# Design review: a 70-residue minibinder for a Planctomycetia tRNA methyltransferase

A tryptophan on a helix is the landmark of this site: broad, aromatic, with a greasy strand running on one side and a charged loop nearby. It belongs to the target, a putative tRNA (cytidine(34)-2'-O)-methyltransferase from Planctomycetia. All structures and binding outcomes below are computed, not measured, so read each as a prediction.

Target sequence: MDNEKSSDTSEPDVPSDSLADAAPCLQVDEPPVHVVLYQPEIPQNTGNIGRTCVAVGAKLWLVRPLGFKIDEHSVRRAGVDYWHMLNLQLVDSIDEVQQALPQRKFWYFSRFARRSLWEAPIDLGDAIVFGRESAGLPEEILDLDSPQAIRIPTTEQVRSLNLSNTAAIAVYEVLRQHGLLS
Starting binder sequence: QEYLSEEELVKAYFQFLDLLEEMFRQKGLEGYEFDPEEMDEAFSIFLELLGDYSKDEIIDIIYEYFFILR

Co-folded model of the target and the binder:
Amino acid sequence: MDNEKSSDTSEPDVPSDSLADAAPCLQVDEPPVHVVLYQPEIPQNTGNIGRTCVAVGAKLWLVRPLGFKIDEHSVRRAGVDYWHMLNLQLVDSIDEVQQALPQRKFWYFSRFARRSLWEAPIDLGDAIVFGRESAGLPEEILDLDSPQAIRIPTTEQVRSLNLSNTAAIAVYEVLRQHGLLS
Amino acid sequence: QEYLSEEELVKAYFQFLDLLEEMFRQKGLEGYEFDPEEMDEAFSIFLELLGDYSKDEIIDIIYEYFFILR
Repeated sequence: MDNEKSSDTSEPDVPSDSLADAAPCLQVDEPPVHVVLYQPEIPQNTGNIGRTCVAVGAKLWLVRPLGFKIDEHSVRRAGVDYWHMLNLQLVDSIDEVQQALPQRKFWYFSRFARRSLWEAPIDLGDAIVFGRESAGLPEEILDLDSPQAIRIPTTEQVRSLNLSNTAAIAVYEVLRQHGLLS
Repeated sequence: QEYLSEEELVKAYFQFLDLLEEMFRQKGLEGYEFDPEEMDEAFSIFLELLGDYSKDEIIDIIYEYFFILR
């Protein structure tokens, strides 16, 4: 298996490349970030965030309940092609994610937070937590005075960005902070 | 016959959303939205056909069911 210790242009790898390295791709061994959606309500947003996670190798965690019904289907073997690439896990609480990531920092998104995303030193492998589309994170989870509460600034004309756009910006900011976008 | 895990069902649901978006575009129904009962029924049909039929065949079957036969 070719790993990243080879010369930078030869990544013939795994799948191996011949002379056809037309453009560099992100090289991801472990999730560069964990994306946690607390009780997501709008499945189109969740799916779009899933696409972002596939694109960068992030892991997506969904805290139940979900805003779409999946639990009553008796199901055949799936032929799910693209979505098999999604690293996905469902949990019953954010505490379960913390137990799975015991040495990682958790960053909590809120449009009311004082610290902007650009000021937050997010380590690789940290988690970013997003709340419900209609109500955000509950006060039991979100401490707005914490330095780990973060926001994406907007103009005064809008209440907030769509959740999937917010998540995509946050994920790519982590990559930018760590030099993974070049 | 194997059962899908909950994670696999969520992934199938995302694939279903992609398929519906494509169906609405192909059939000139951009912006159309199924109500929740239609979504559940359409997802059940999708799951029955997944793995046995191509994307375009599933699109045609779901389209016929909701817009031609009803």

The tryptophan is target W83. In the starting model, binder helix 1 covers it: F14 lies against W83, L86, T46 and G47, while K11 touches W83, L86 and L88. Binder E7 follows the target strand at L88 and Q89 and hydrogen-bonds to the backbone of L90. Binder Y13 rests on P43, F68 and I70. Around this core sit salt bridges from binder E6 to R64, D18 to R51, D40 to K69, D52 to R76 and E2 to R77.

1. Entry for Y3E, L9G, F16M and L69N; relative to the parent sequence, binding is predicted to improve. All four substitutions carry forward. Binder Y3, in a loop, only grazes S74 and V75, and E3 touches nothing steadily. L9, on helix 1, leans on I70 and V75; G9 just brushes I70. Positions 16 and 69 have no steady target contact before or after. Elsewhere, binder V10 and F43 gain I70, F43 gives up H73, and E2 loses its salt bridge with R77. The smaller residue at 9 may leave room for V10 and F43 at I70, but no variant separates the four.

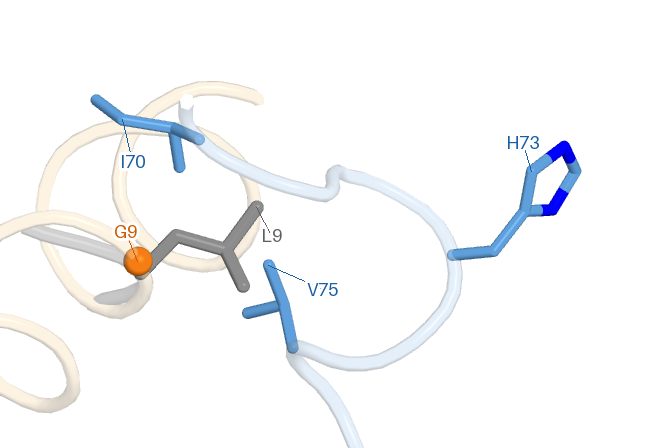
Close-up of L9G near target I70, H73 and V75, with the old side chain gray, the new one orange and the target's residues blue. The close-ups each come from a single predicted structure, whose polar contacts are dashed; the description keeps to bonds found in a majority of the models.

2. The next variant combines E7I, Y13D, F43L and L50I. The interaction it makes loses much of its predicted strength against the parent sequence, which stays in place. In the parent, binder E7 contacts L88, Q89 and L90 and hydrogen-bonds to the backbone of L90; Y13 covers P43 and F68; F43 touches I70; loop residue L50 skims R77 and A78. The variant yields no reliable placement, so its new contacts cannot be read. One likely contributor is I7, whose side chain cannot form the hydrogen bond to L90.

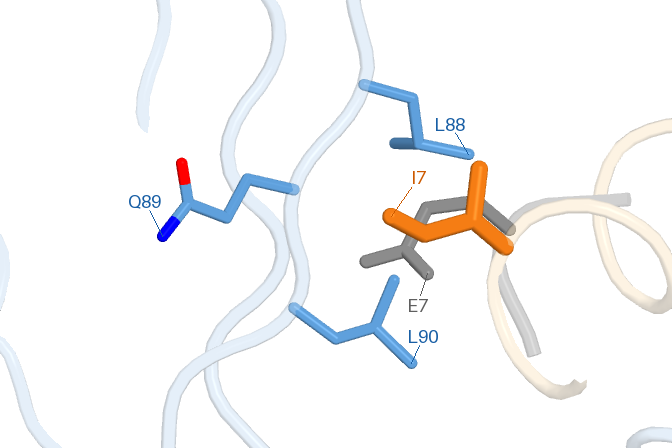
Close-up of E7I beside target L88, Q89 and L90.

3. Here's my read on S5M, Y13I and F14Y together: probably a large loss in predicted affinity. The parent sequence stands. Loop residue S5 has only a passing contact with V75. Y13 and F14 are neighbors on binder helix 1 with heavier duties, Y13 on P43 and F68, F14 on T46, G47, W83 and L86. The model again finds no trustworthy pose. Isoleucine removes the aromatic ring at 13, which may cost contact with P43 and F68, though the other two substitutions could share the blame.

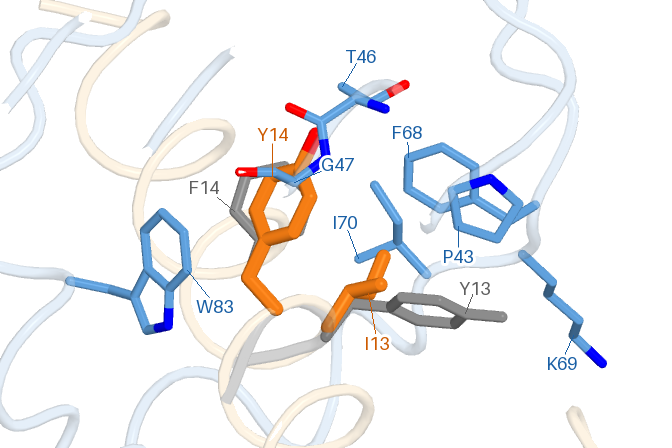
Close-up of F14Y and Y13I, laid onto the earlier design's pose, with target P43, T46, G47, F68, K69, I70 and W83.

4. Entry for M39L, a single substitution on binder helix 2; relative to the parent sequence, binding is predicted to improve. L39 carries forward. M39 lightly touches Q44, and L39 lightly touches both P43 and Q44. The extra apolar contact with P43 may help, but both contacts are faint and explain the gain only partly.

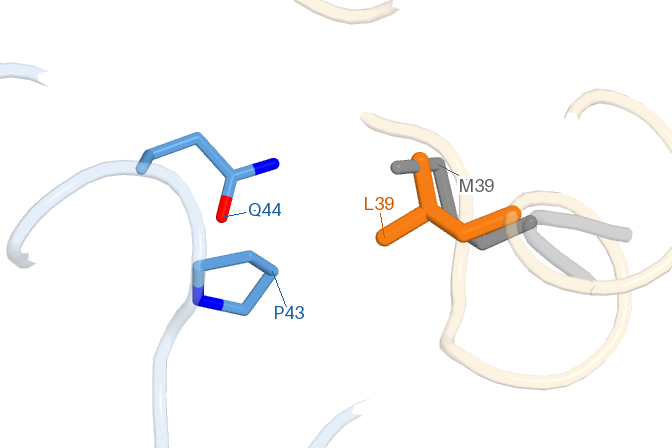
Close-up of M39L beside target P43 and Q44.

5. The variant with E3Y, L39M and D40Q comes next. Its interaction is predicted to lose strength against the parent sequence, which is kept. On paper it gains contacts: Y3 reaches H73 and S74, where E3 touches nothing steadily, and Q40, on helix 2, hydrogen-bonds to the backbone of K69, where D40 only skims that lysine. M39 drops the light touch on P43. Since L39M reverses the substitution just accepted on its own, it probably accounts for part of the loss.

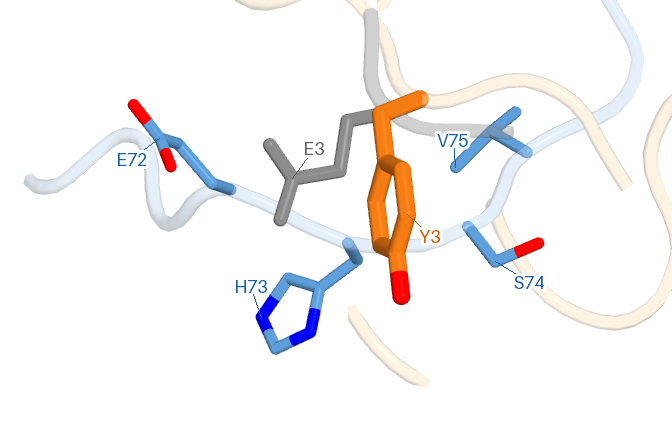
Close-up of E3Y near target E72, H73, S74 and V75.

6. Here's my read on E7P, L39V and F43H: probably a large loss in predicted affinity, so none is kept. Binder E7 holds the L88 to L90 strand, L39 grazes P43 and Q44, and F43 sits against I70. With all three replaced, the binder has no dependable position on the target. Proline's side chain has no polar group to replace E7's hydrogen bond to L90, a plausible part of the damage.

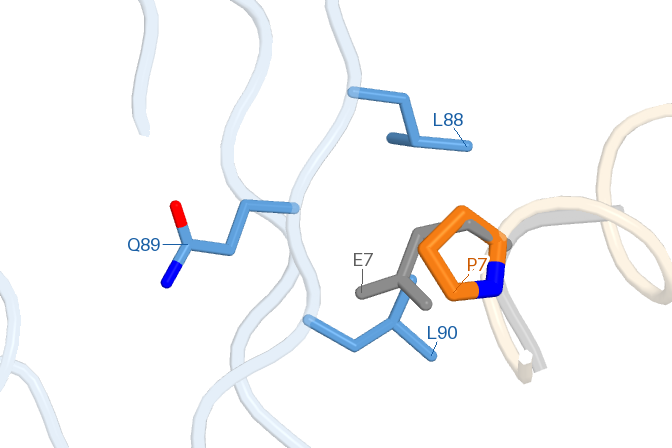
Close-up of E7P beside target L88, Q89 and L90.

7. Entry for Q1E, E7H and Q15R; relative to the parent sequence, binding is predicted to deteriorate badly. The parent remains. This time the pose is readable. R15, on helix 1, turns loose contacts with G79, V80, D81 and W83 into firm ones with D81 and W83, including a salt bridge to D81. E6 also gains contact with R64. Against that, H7 hydrogen-bonds to the backbone of L88 instead of L90 and loses Q89 and L90, K11 loses L86, and E1 drops a faint touch on V75. The new salt bridge apparently does not repay what is lost along the strand.

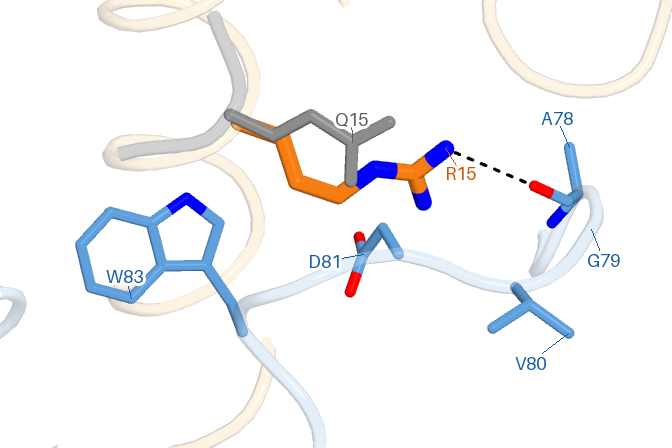
Close-up of Q15R with target A78, G79, V80, D81 and W83.

8. A12P is a lone substitution within binder helix 1. The interaction made by this variant loses much of its predicted strength against the parent sequence, which stays. A12 has no steady target contact, so nothing at the interface is removed directly, yet no confident placement survives. Proline tends to disrupt the inside of a helix, and this helix carries most of the interface.

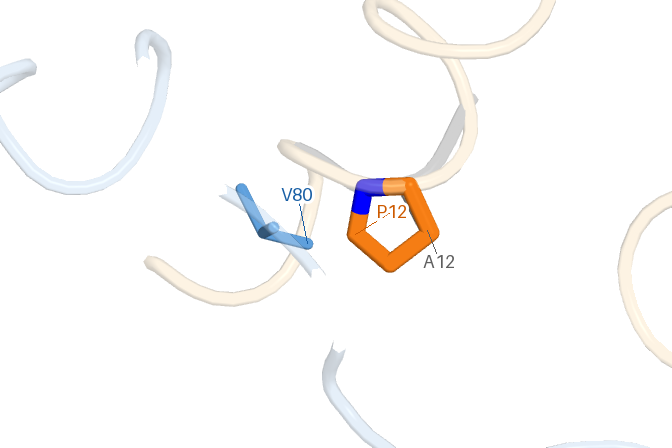
Close-up of A12P, laid onto the earlier design's pose, with target V80.

9. Here's my read on E2S, E7F, L17F and L47V: probably a large loss in predicted affinity, and the parent sequence is unchanged. E2 and L47 each touch V75 only lightly. L17, on helix 1, lies on P43 and Q44, and E7 makes its usual strand contacts. The variant has no pose firm enough to show what the new side chains do. F7 is large and apolar and cannot make E7's hydrogen bond to L90, which may matter most here, though the bundle cannot prove it.

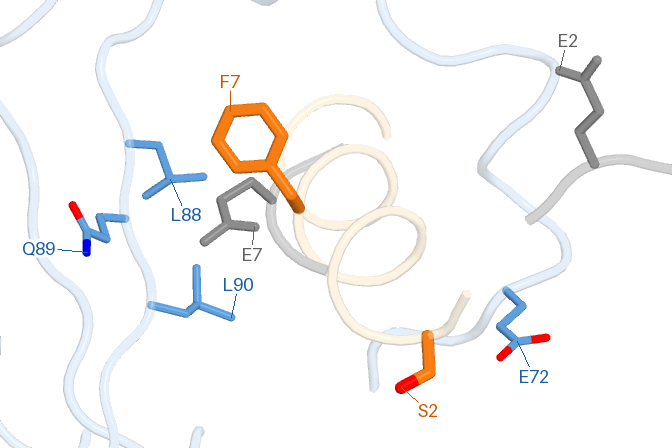
Close-up of E7F and E2S with target E72, L88, Q89 and L90.

10. Entry for E6T, L39D and L50N; relative to the parent sequence, binding is predicted to deteriorate badly. Nothing carries forward. Binder E6, on helix 1, pairs with R64 in a salt bridge and touches L90; L39 brushes P43 and Q44; L50 has no steady contact. The replacement contacts cannot be judged, because the predicted pose is unreliable. Threonine is uncharged and cannot keep the salt bridge to R64, a likely cost, while D39 may add another.

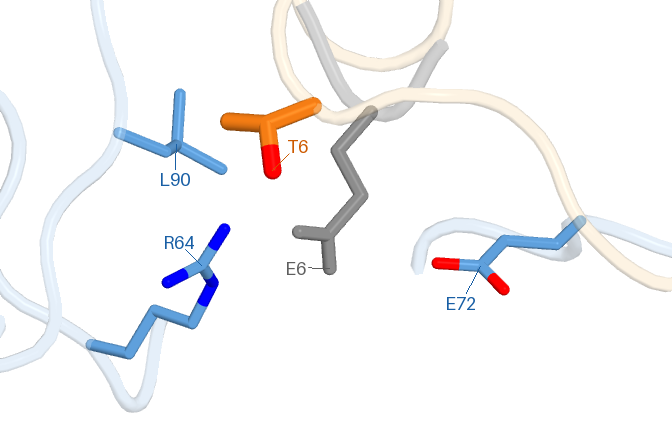
Close-up of E6T, laid onto the earlier design's pose, with target R64, E72 and L90.

11. The following variant carries E2K, L20V and P36L. Its interaction is predicted to gain strength over the parent sequence, and all three substitutions carry forward. K2 places a positive charge near R77, also positive, which looks unhelpful. Position 20 has no steady target contact either way. L36, on helix 2, settles on P43, where P36 touched nothing, while L17 gives up Q44. The new apolar contact at P43 is the likeliest benefit, but no variant tests it alone.

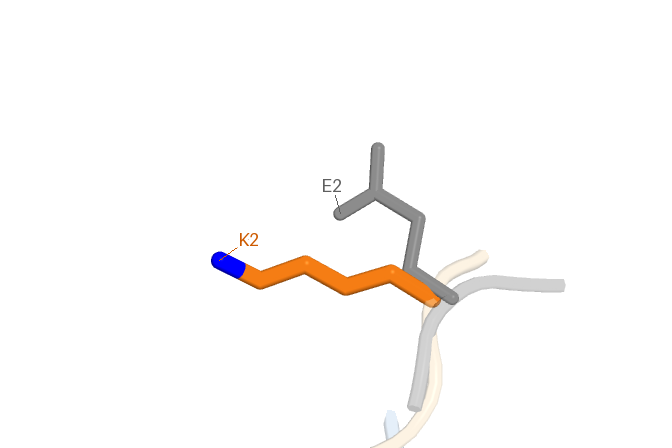
Close-up of E2K, with no target residue close enough to be drawn.

12. Here's my read on F14M, made alone on helix 1: probably a loss in predicted affinity. F14 stays. M14 keeps T46, G47 and W83 but loses L86. Nearby, Q15 gains a hydrogen bond to the backbone of G79, and L50 loses A78. Methionine has no aromatic ring to set against W83, which probably weakens this spot.

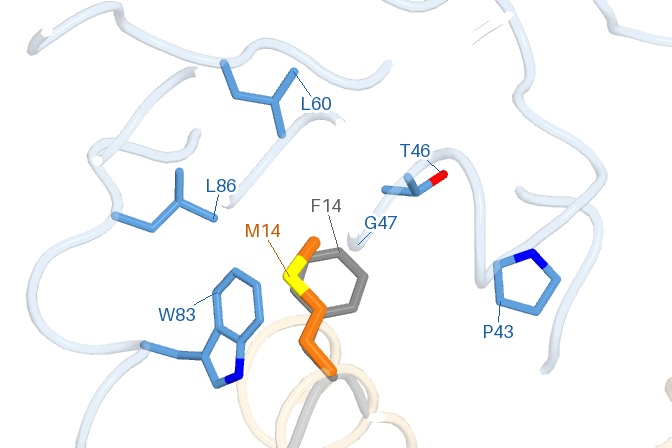
Close-up of F14M with target P43, T46, G47, L60, W83 and L86.

13. Entry for L17E, another single substitution on helix 1; relative to the parent sequence, binding is predicted to deteriorate. L17 is retained. E17 still touches P43 and adds a hydrogen bond to the backbone of Q44, while L36 gains F68 and L50 loses A78. The contact tally looks favorable, so the likely cost is a charged side chain set against apolar P43.

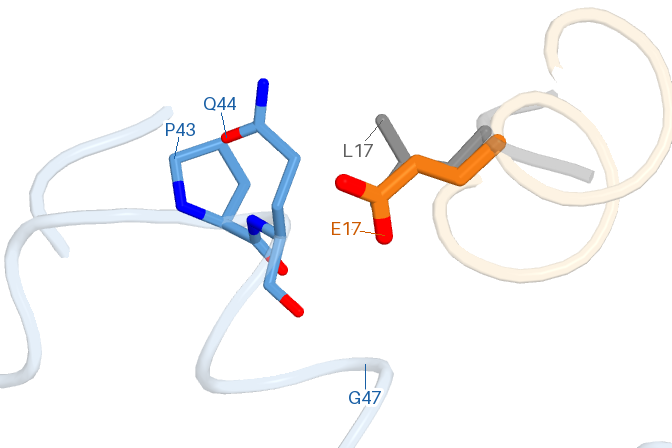
Close-up of L17E with target P43, Q44 and G47.

14. The variant with K2R, F14W and G51A follows. Its interaction loses much of its predicted strength against the parent sequence, which holds. W14 makes more contacts than F14: it hydrogen-bonds to T46 and adds G50, L60 and L88 to T46, G47, W83 and L86. R2 skims S74 and V75, and A51 gains R76. Meanwhile D18 loses its packing against W83, and L50 loses A78. The larger ring may crowd a space that suits phenylalanine, although three substitutions changed at once.

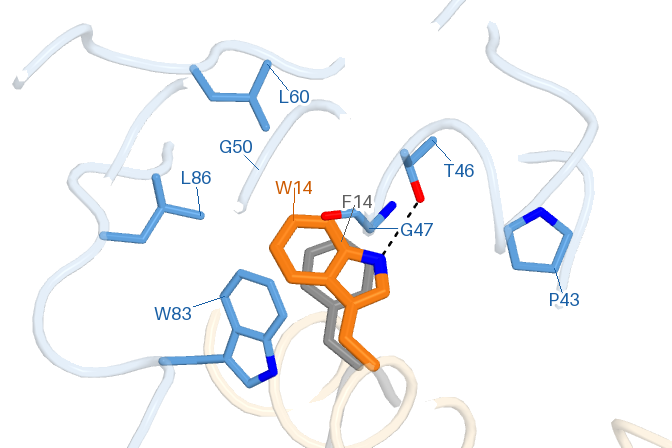
Close-up of F14W with target P43, T46, G47, G50, L60, W83 and L86.

15. Here's my read on E3K, L4F, G9E and L47R: probably a loss in predicted affinity, so the parent sequence is kept. Many contacts appear. F4 holds V75 and adds R76. E9 touches E72, H73 and V75 and hydrogen-bonds to the backbone of H73, S74 and V75. R47 trades V75 for D71 and S74, with a salt bridge to D71, and its own backbone hydrogen-bonds to R77. L50 gains R77, and K3 touches nothing steadily. The visible loss is D52's salt bridge with R76. E9 beside E72 also puts two negative charges together, a possible penalty.

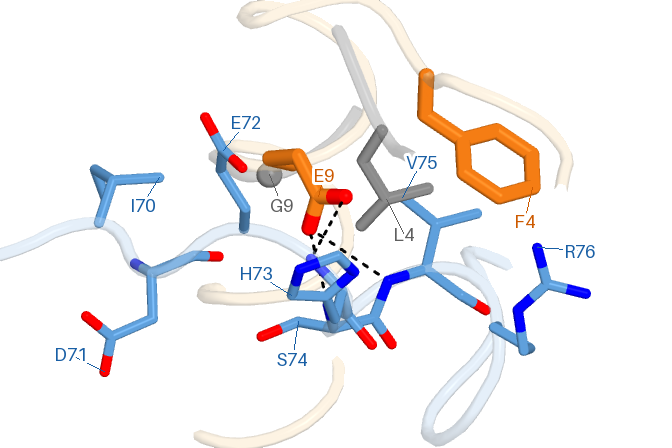
Close-up of G9E and L4F with target I70, D71, E72, H73, S74, V75 and R76.

16. Entry for Q1D, E7M, Y13L and F14H; relative to the parent sequence, binding is predicted to deteriorate badly. None is adopted. Three of the four replace core helix 1 residues: E7 on the strand, Y13 on P43, F68 and I70, and F14 on T46, G47, W83 and L86. Q1 lies on R76. No believable pose emerges. M7 cannot supply E7's hydrogen bond to L90, which probably contributes.

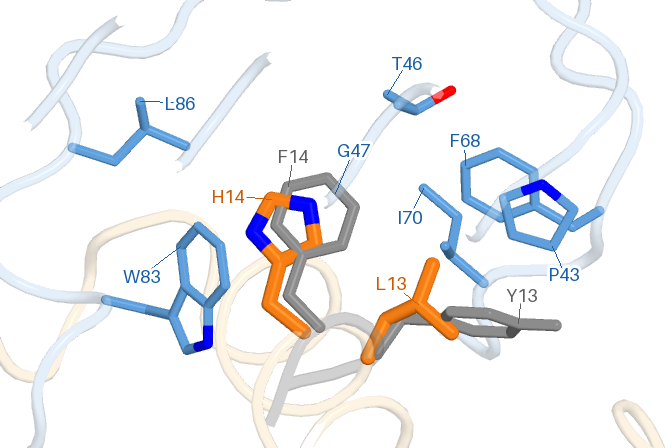
Close-up of F14H and Y13L, laid onto the earlier design's pose, with target P43, T46, G47, F68, I70, W83 and L86.

17. The variant with L4Y, E7D and D52E keeps the charge at two of its three positions. Its interaction loses much of its predicted strength against the parent sequence, which stands. D7 only skims L88, Q89 and L90, without the hydrogen bond. E52 makes no steady contact, so the salt bridge to R76 is gone, and Y4 barely reaches V75. Aspartate is shorter than glutamate, which may be why it fails to hold the strand.

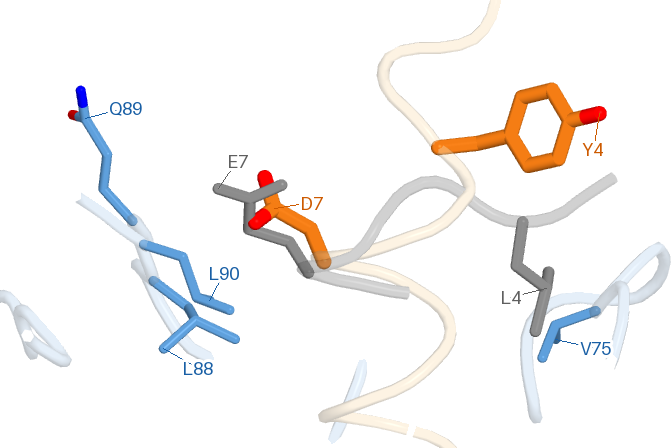
Close-up of E7D and L4Y with target V75, L88, Q89 and L90.

The overall best is therefore the variant from paragraph 11, predicted to bind far better than the starting design. It carries K2, E3, G9, M16, V20, L36, L39 and N69.

Best binder sequence: QKELSEEEGVKAYFQMLDLVEEMFRQKGLEGYEFDLEELDEAFSIFLELLGDYSKDEIIDIIYEYFFINR

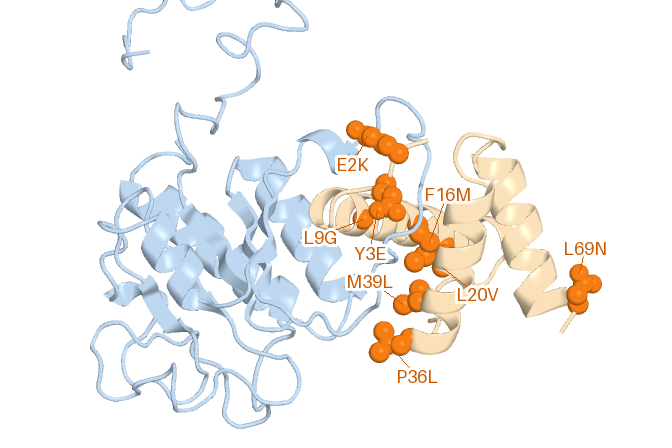
The whole complex, target pale blue and binder pale orange, with side chains that differ from the start as orange spheres.

What does this target want from a binder? The predictions favor a continuous helix 1 laid over W83 and the L88 to L90 strand. At position 7 they favor glutamate, which hydrogen-bonds to the backbone of L90: isoleucine, proline, histidine, phenylalanine, methionine and aspartate all accompany large losses, though always alongside other substitutions. At 14, phenylalanine suits W83 and its surroundings. Methionine is predicted worse on its own, and tyrosine, tryptophan and histidine fare badly in bundles. At 13, keep tyrosine over P43 and F68; aspartate, isoleucine and leucine appear only in bundles that fail.

Near P43, apolar side chains look best: leucine at 17 beats glutamate in a direct comparison, leucine at 39 beats methionine, and leucine at 36 arrives with a gain it shares with two other substitutions. Acids at 6 and 52 match R64 and R76, but their replacements were never tested alone. D18, paired with R51, and K11, beside W83, were never varied, so keeping them is prudent rather than proven. Glycine at 9 and lysine at 2 came in with improved bundles, and their own effects remain open.

Avoid proline inside helix 1, charge against P43, and any trade of E7's strand contacts for a new salt bridge elsewhere. Be wary, too, of counting contacts: several variants gain them and are still predicted to bind worse.